User: The target is a Mur ligase C-terminal domain-containing protein from Bacillota: MQKFFGRLEPVPNKLDLNILLDYAHTPSSLKNVLETVTAYAKGRVICAWGVGGDRDTAKRPIMGEISGKFADYTILMSDQVRGEDPEKILREIEAGLKNITKNYEIVIDRKEGIEKAIRMAKKEDTILIPGFRT

The starting binder is a nanobody: QVQLQESGGGSVQAGGSLTLSCAASGYTFSSAKMGWFRQAPGKENEGVAAILPGDGTATYADSVKGRFTISRDNAKDTVYLRMNSLKPEDTAIYYCASHLTNSNTGDRDDYWGQGTQVTVSS

This is the structural model for those sequences.
């Protein structure tokens, strides 16, 4: 797998987990990164993400469908919400995701969402965190 | 008991083609994500291709895109890897893998075959 700065960056850890950060924040970029991870992953692909508050709300259910199709498990969690109700954002993503899979949960608090992904992961699982910004 | 058995490996000259098969038994094949992995001498096991259950969407490692095609036949419980334009660097033991996700818990059951050797000479 070829690595680029800001794309599929591994997070060092003592847990023998494959934790990858990616900048993907659009339907097409999320699909591309999930396709790549799915081709390489030896274990589960656990995708933990959310989108920020912005005016492009149409992408929310589309990205939910993409996550549900490619990830083995999705954790929907808050991102930068910018005054919008974080639960509303996650419910809009869920509107697409629920049509695809039952293998997901909503963990509104971002830190708790990441911690849940780590706790459920087993050796060889991949935790993908798209939408990561520096 | 779940079993995965690869076949179709062998030796071929560079530029040639091979098709690998993986016969599955002992579980609900049509619900599984299937994948091919390979391990070259002295290298780590790497993913090559995966095919999703349902509509059969396929994904590929960058090194094999355009040359390899994964497909599945749910009536025969078999997944295939058609390998065209083979290169010496494709030489490896190829493994079939099956991944089932429990829809109630999200847990995954993983099954691996024993491998089949592919050797590509220049």

Where do they meet?

Model: The nanobody's CDR2 loop lies against the target's helices around Thr38, Ala39, Lys69 and Phe70. Its framework covers target Tyr40 to Lys42, CDR1 reaches target Asp72, and CDR3 follows the target loop from Lys42 to Arg44. Numbering is sequential along each chain, with no antibody scheme. All structures and outcomes here are computed predictions, and no binding is measured.

User: Binder Thr59 in CDR2 touches target Glu35 and Ala39, hydrogen bonding to the latter's backbone. True or false: the T59D variant is predicted to bind less tightly than the starting design.

Model: True, far less tightly, with no reliable placement on the target. The new carboxylate probably suffers beside the negative charge of Glu35.

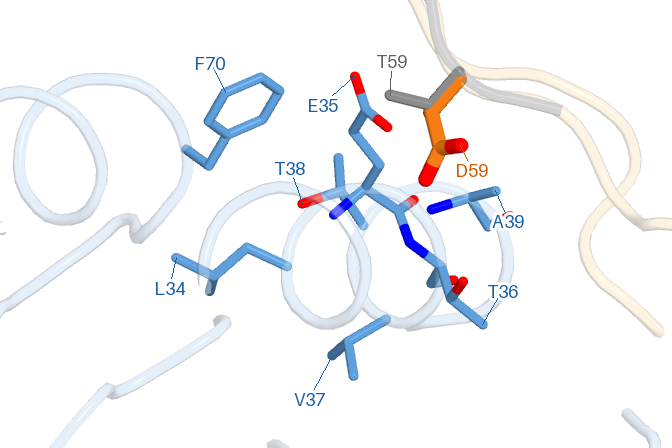
T59D laid onto the earlier pose, with the old side chain gray, the new one orange, and target residues including Glu35 and Ala39 blue. In every panel, a dashed line is a polar contact in that particular model; a bond that most other predictions lack is treated as absent in the text.

User: Binder Asp55 in CDR2 forms a salt bridge with target Lys69. Would you expect D55N to loosen the hold?

Model: Yes, the predicted hold loosens greatly, and the binding position becomes uncertain. Asparagine is similar in size but neutral, suggesting that the charge matters.

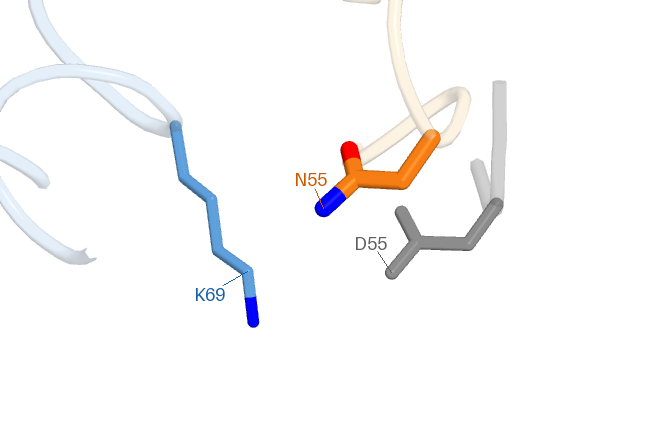
D55N beside target Lys69.

User: Binder Thr57 in CDR2 hydrogen bonds to target Lys69 and rests against it and Phe70. Should I prioritize T57S?

Model: No, predicted binding falls, and no dependable complex emerges. Serine keeps the hydroxyl but lacks the methyl group, which may supply packing and orient that bond.

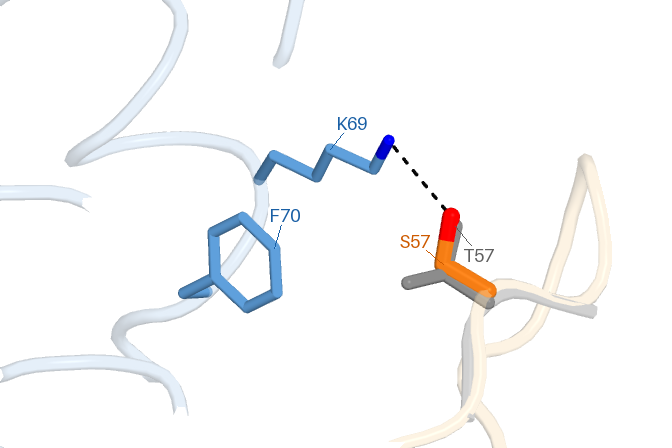
T57S beside target Lys69 and Phe70.

User: Binder Gly106 in CDR3 makes a backbone hydrogen bond with target Arg44. True or false: G106Y weakens predicted binding.

Model: True, it weakens, leaving the nanobody's placement unclear. The loop may need glycine's flexibility or lack room for a ring.

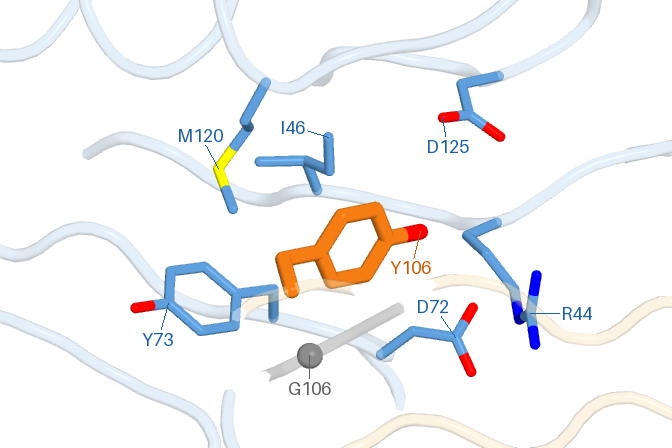
G106Y among target residues including Arg44, Tyr73 and Met120.

User: Binder Ala50 in CDR2 sits against target Thr38. Would you expect A50L to loosen the hold?

Model: Yes, the modelled hold is much looser. No trustworthy arrangement is available to inspect, but leucine may be too bulky for this spot.

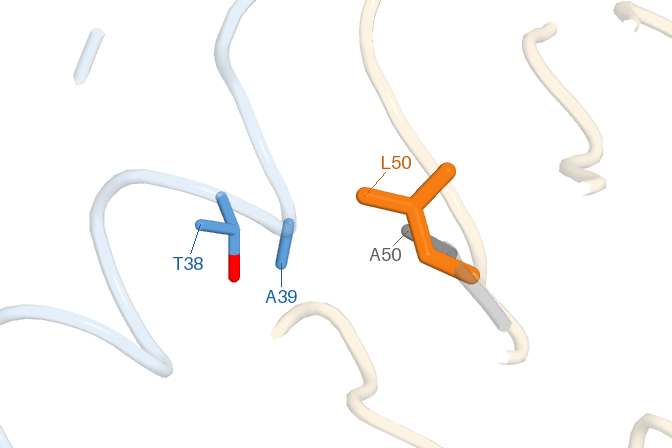
A50L near target Thr38 and Ala39.

User: Back at binder Asp55, the partner of target Lys69, should I prioritize D55R?

Model: No, predicted binding drops steeply, without a settled docking position. Arginine would face a like charge. Together with D55N, this suggests Lys69 needs an acidic partner.

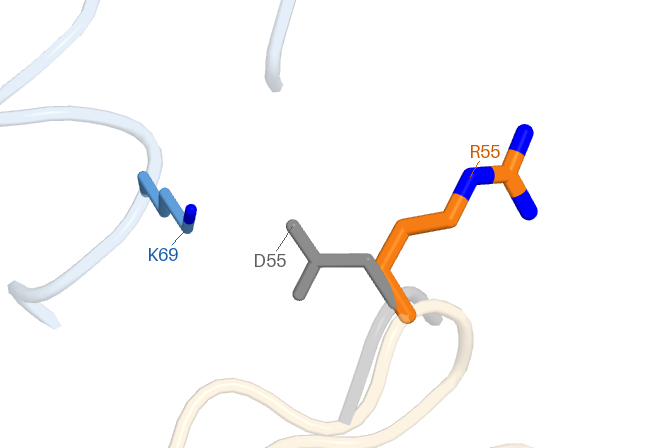
D55R laid onto the earlier pose, beside target Lys69.

User: Binder Lys33 in CDR1 forms a salt bridge with target Asp72. True or false: the K33L variant binds less tightly.

Model: True, by a large predicted margin, and its orientation is unresolved. Leucine cannot form that bridge and probably leaves Asp72 facing a greasy surface.

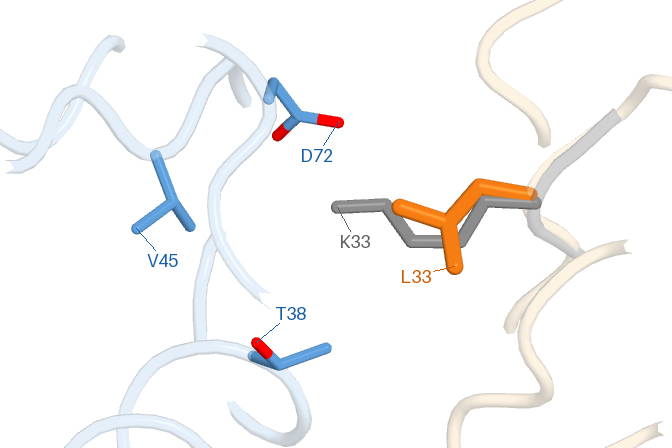
K33L laid onto the earlier pose, near target Thr38, Val45 and Asp72.

User: Binder Thr59 still touches target Glu35 and bonds to the Ala39 backbone. Would you expect T59V to loosen the hold?

Model: No, the predicted hold tightens, making this variant the running best. Val59 gives up the hydrogen bond but nestles against target Glu35, Thr38 and Ala39, while binder Ala50 loses its contact with Thr38. Valine is threonine's shape with a methyl replacing the hydroxyl, so this patch seems to prefer nonpolar packing, which also fits T59D.

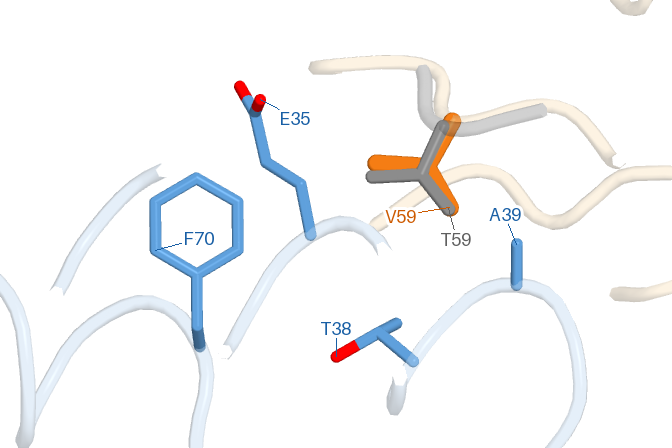
T59V with target Glu35, Thr38, Ala39 and Phe70.

User: Binder Thr101 in CDR3 only grazes target Asp72 and Asn103. Should I prioritize adding T101K?

Model: No, predicted binding falls far below the running best. Lysine touches Asp72 without forming a salt bridge, so it may bring bulk and a poorly compensated charge into the interface.

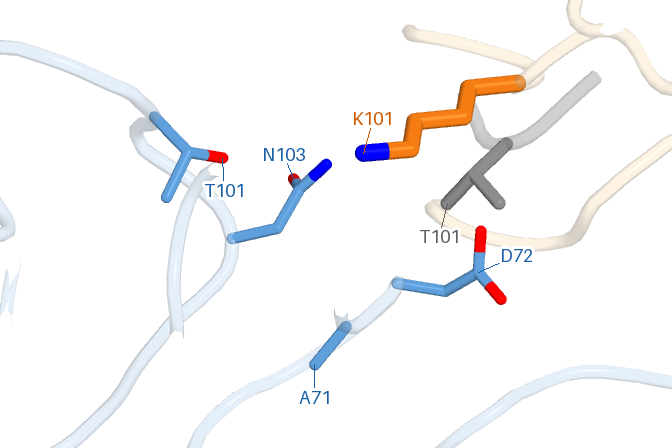
T101K near target Ala71, Asp72 and Asn103.

User: K33I also replaces the binder lysine that pairs with target Asp72. True or false: this variant binds less tightly than the running best.

Model: True, computed binding is far weaker, and the complex has no convincing geometry. Both leucine and isoleucine remove the positive charge, the likely shared cause.

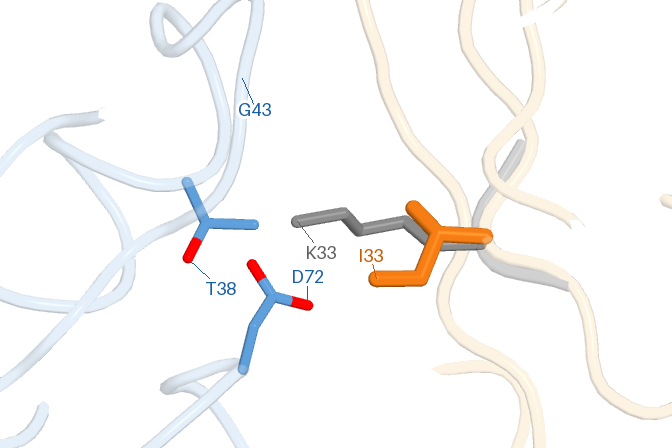
K33I laid onto the earlier pose, near target Thr38, Gly43 and Asp72.

User: Binder His99 in CDR3 hydrogen bonds to the backbone of target Lys42. Would you expect H99F to loosen the hold?

Model: No, the predicted hold tightens greatly, and H99F joins T59V in the running best. Phenylalanine loses the bond and merely brushes Lys42, so the contacts don't explain the gain.

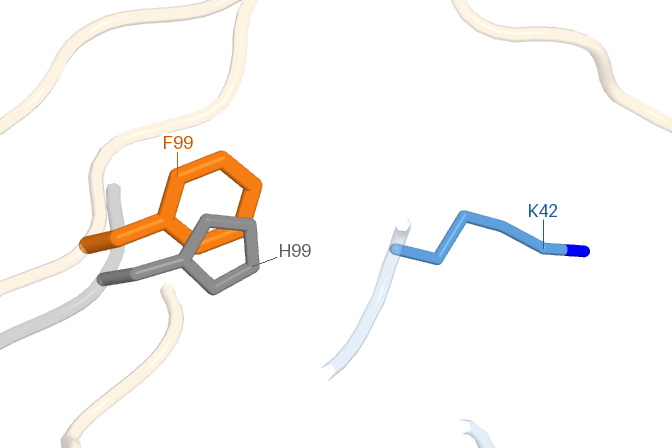
H99F beside target Lys42.

User: In this running best, binder Thr101 hydrogen bonds to target Asp72. Should I prioritize T101A?

Model: Yes, predicted binding rises, and the edit is carried forward. Alanine only skims target Asn103, but contacts appear along CDR3: binder Thr105 makes a backbone hydrogen bond with target Asn103, binder Asp107 forms a salt bridge with target Arg44, and binder Arg108 leans on target Asp72. A small side chain may let the loop settle where lysine would crowd it.

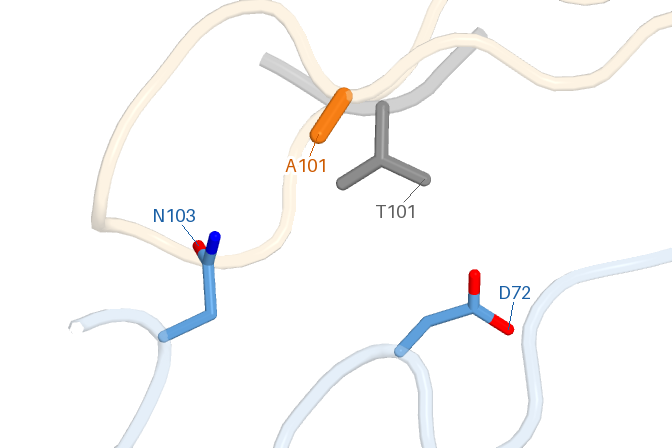
T101A near target Asp72 and Asn103.

User: Binder Arg108 in CDR3 now hydrogen bonds to the backbones of target Lys42 and Gly43, lies along Gly43, Arg44 and Asp72, and forms a salt bridge with Asp72. True or false: R108K weakens predicted binding.

Model: True, severely. Lysine makes only faint contact with target Lys122. Binder Asn45 and Phe99 gain contacts around target Lys42, but binder residues 104 to 106 lose contacts with target Lys102, Asn103 and Arg44. Charge alone apparently cannot replace arginine's broad, hydrogen-bonding guanidinium group.

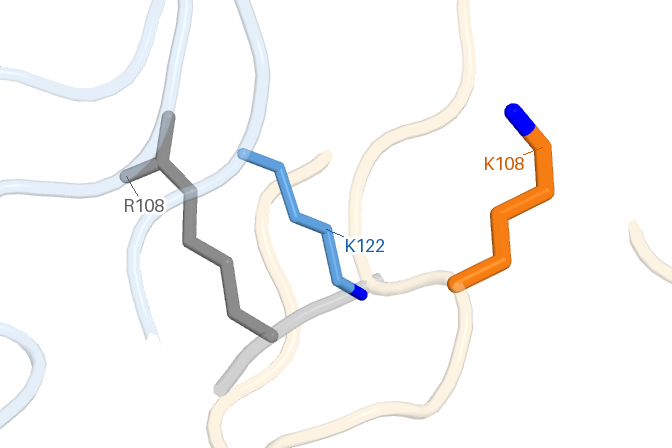
R108K near target Lys122, with the old binder laid onto the new pose.

User: Would you expect R108V, replacing that same link to the target's backbone and Asp72, to loosen the hold?

Model: Yes, the computed hold is far looser. Valine touches target Arg44 and Asp72 but cannot make arginine's polar bonds. Binder Phe99 gains packing with target Lys42, and binder Asp107 pairs with target Lys122, yet binder residues 103 to 105 lose contacts with target Lys102 and Asn103. Arginine probably anchors that stretch of CDR3.

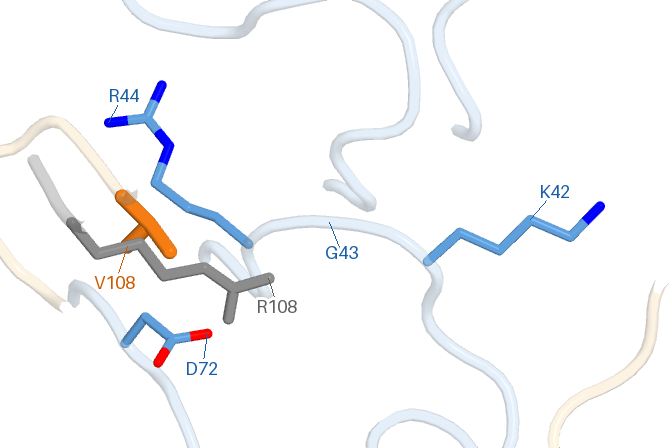
R108V with target Lys42, Gly43, Arg44 and Asp72.

User: R108M swaps the same binder arginine for a long, neutral side chain. Should I prioritize it?

Model: No, predicted binding falls sharply. Methionine lies against target Arg44, Ile46, Asp72, Tyr73 and Met120, and the nanobody shifts. New contacts include a salt bridge from binder Glu44 to target Lys42, but binder Thr57 leaves target Lys69 and binder Phe37 leaves target Ala41. Hydrophobic packing seems a poor substitute for arginine's directional bonds.

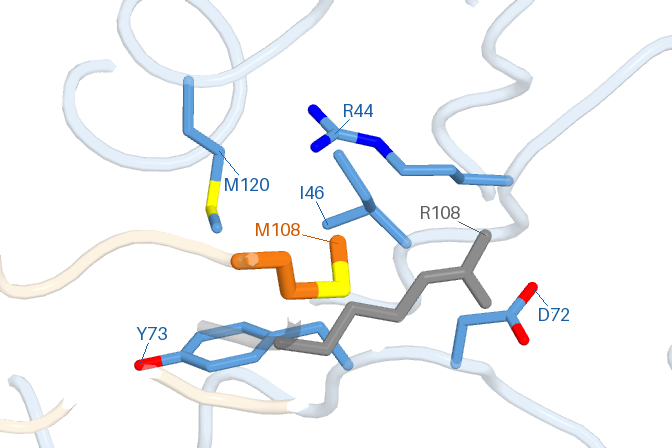
R108M near target Arg44, Ile46, Tyr73 and Met120, with the old binder laid onto the new pose.

User: Binder Leu52 in CDR2 rests against target Lys69 and Phe70. True or false: the L52Q variant binds less tightly than the running best.

Model: True, it is predicted to bind less tightly. Glutamine keeps the Phe70 contact but loses Lys69. A polar amide probably suits the ring and lysine's hydrocarbon stem less well.

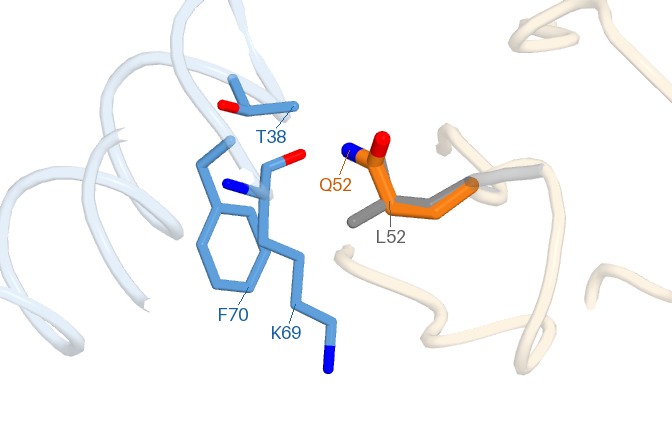
L52Q with target Thr38, Lys69 and Phe70.

User: Which design comes out best overall?

Model: The variant carrying T59V, H99F and T101A, which is predicted to bind far better than the start: QVQLQESGGGSVQAGGSLTLSCAASGYTFSSAKMGWFRQAPGKENEGVAAILPGDGTAVYADSVKGRFTISRDNAKDTVYLRMNSLKPEDTAIYYCASFLANSNTGDRDDYWGQGTQVTVSS

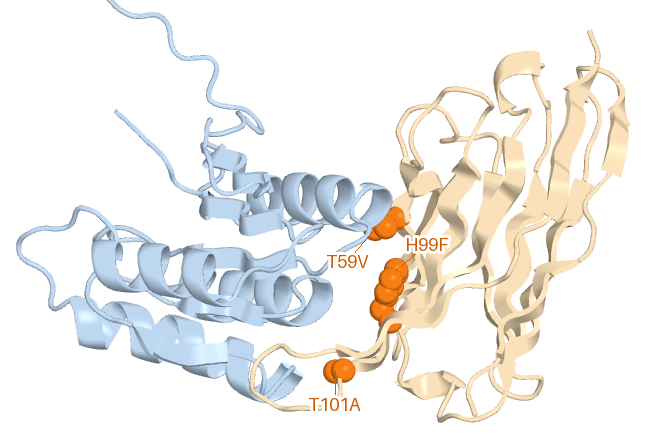
The whole final complex, with the target pale blue, the binder pale orange, and the T59V, H99F and T101A side chains as orange spheres.

User: What does this target want from a binder?

Model: The predictions favor keeping specific charged partners: binder Lys33 for target Asp72, binder Asp55 for target Lys69, and binder Arg108 for both Asp72 and the target backbone at Lys42 and Gly43. Even lysine fails to stand in for that arginine.

Against the target's helices, they favor compact packing from binder Leu52, Thr57 and Val59, with a small residue at 50. In CDR3 they favor phenylalanine at 99, for unclear reasons, along with alanine at 101 and glycine at 106, which may let the loop fit against target Arg44 and Asn103. The framework contacts with target Tyr40 to Lys42 persist, though no edit tests them directly.

The predictions argue against removing or reversing the paired charges, adding bulk at binder positions 50, 101 or 106, placing an acid at 59, making 52 polar, or trimming the methyl from Thr57.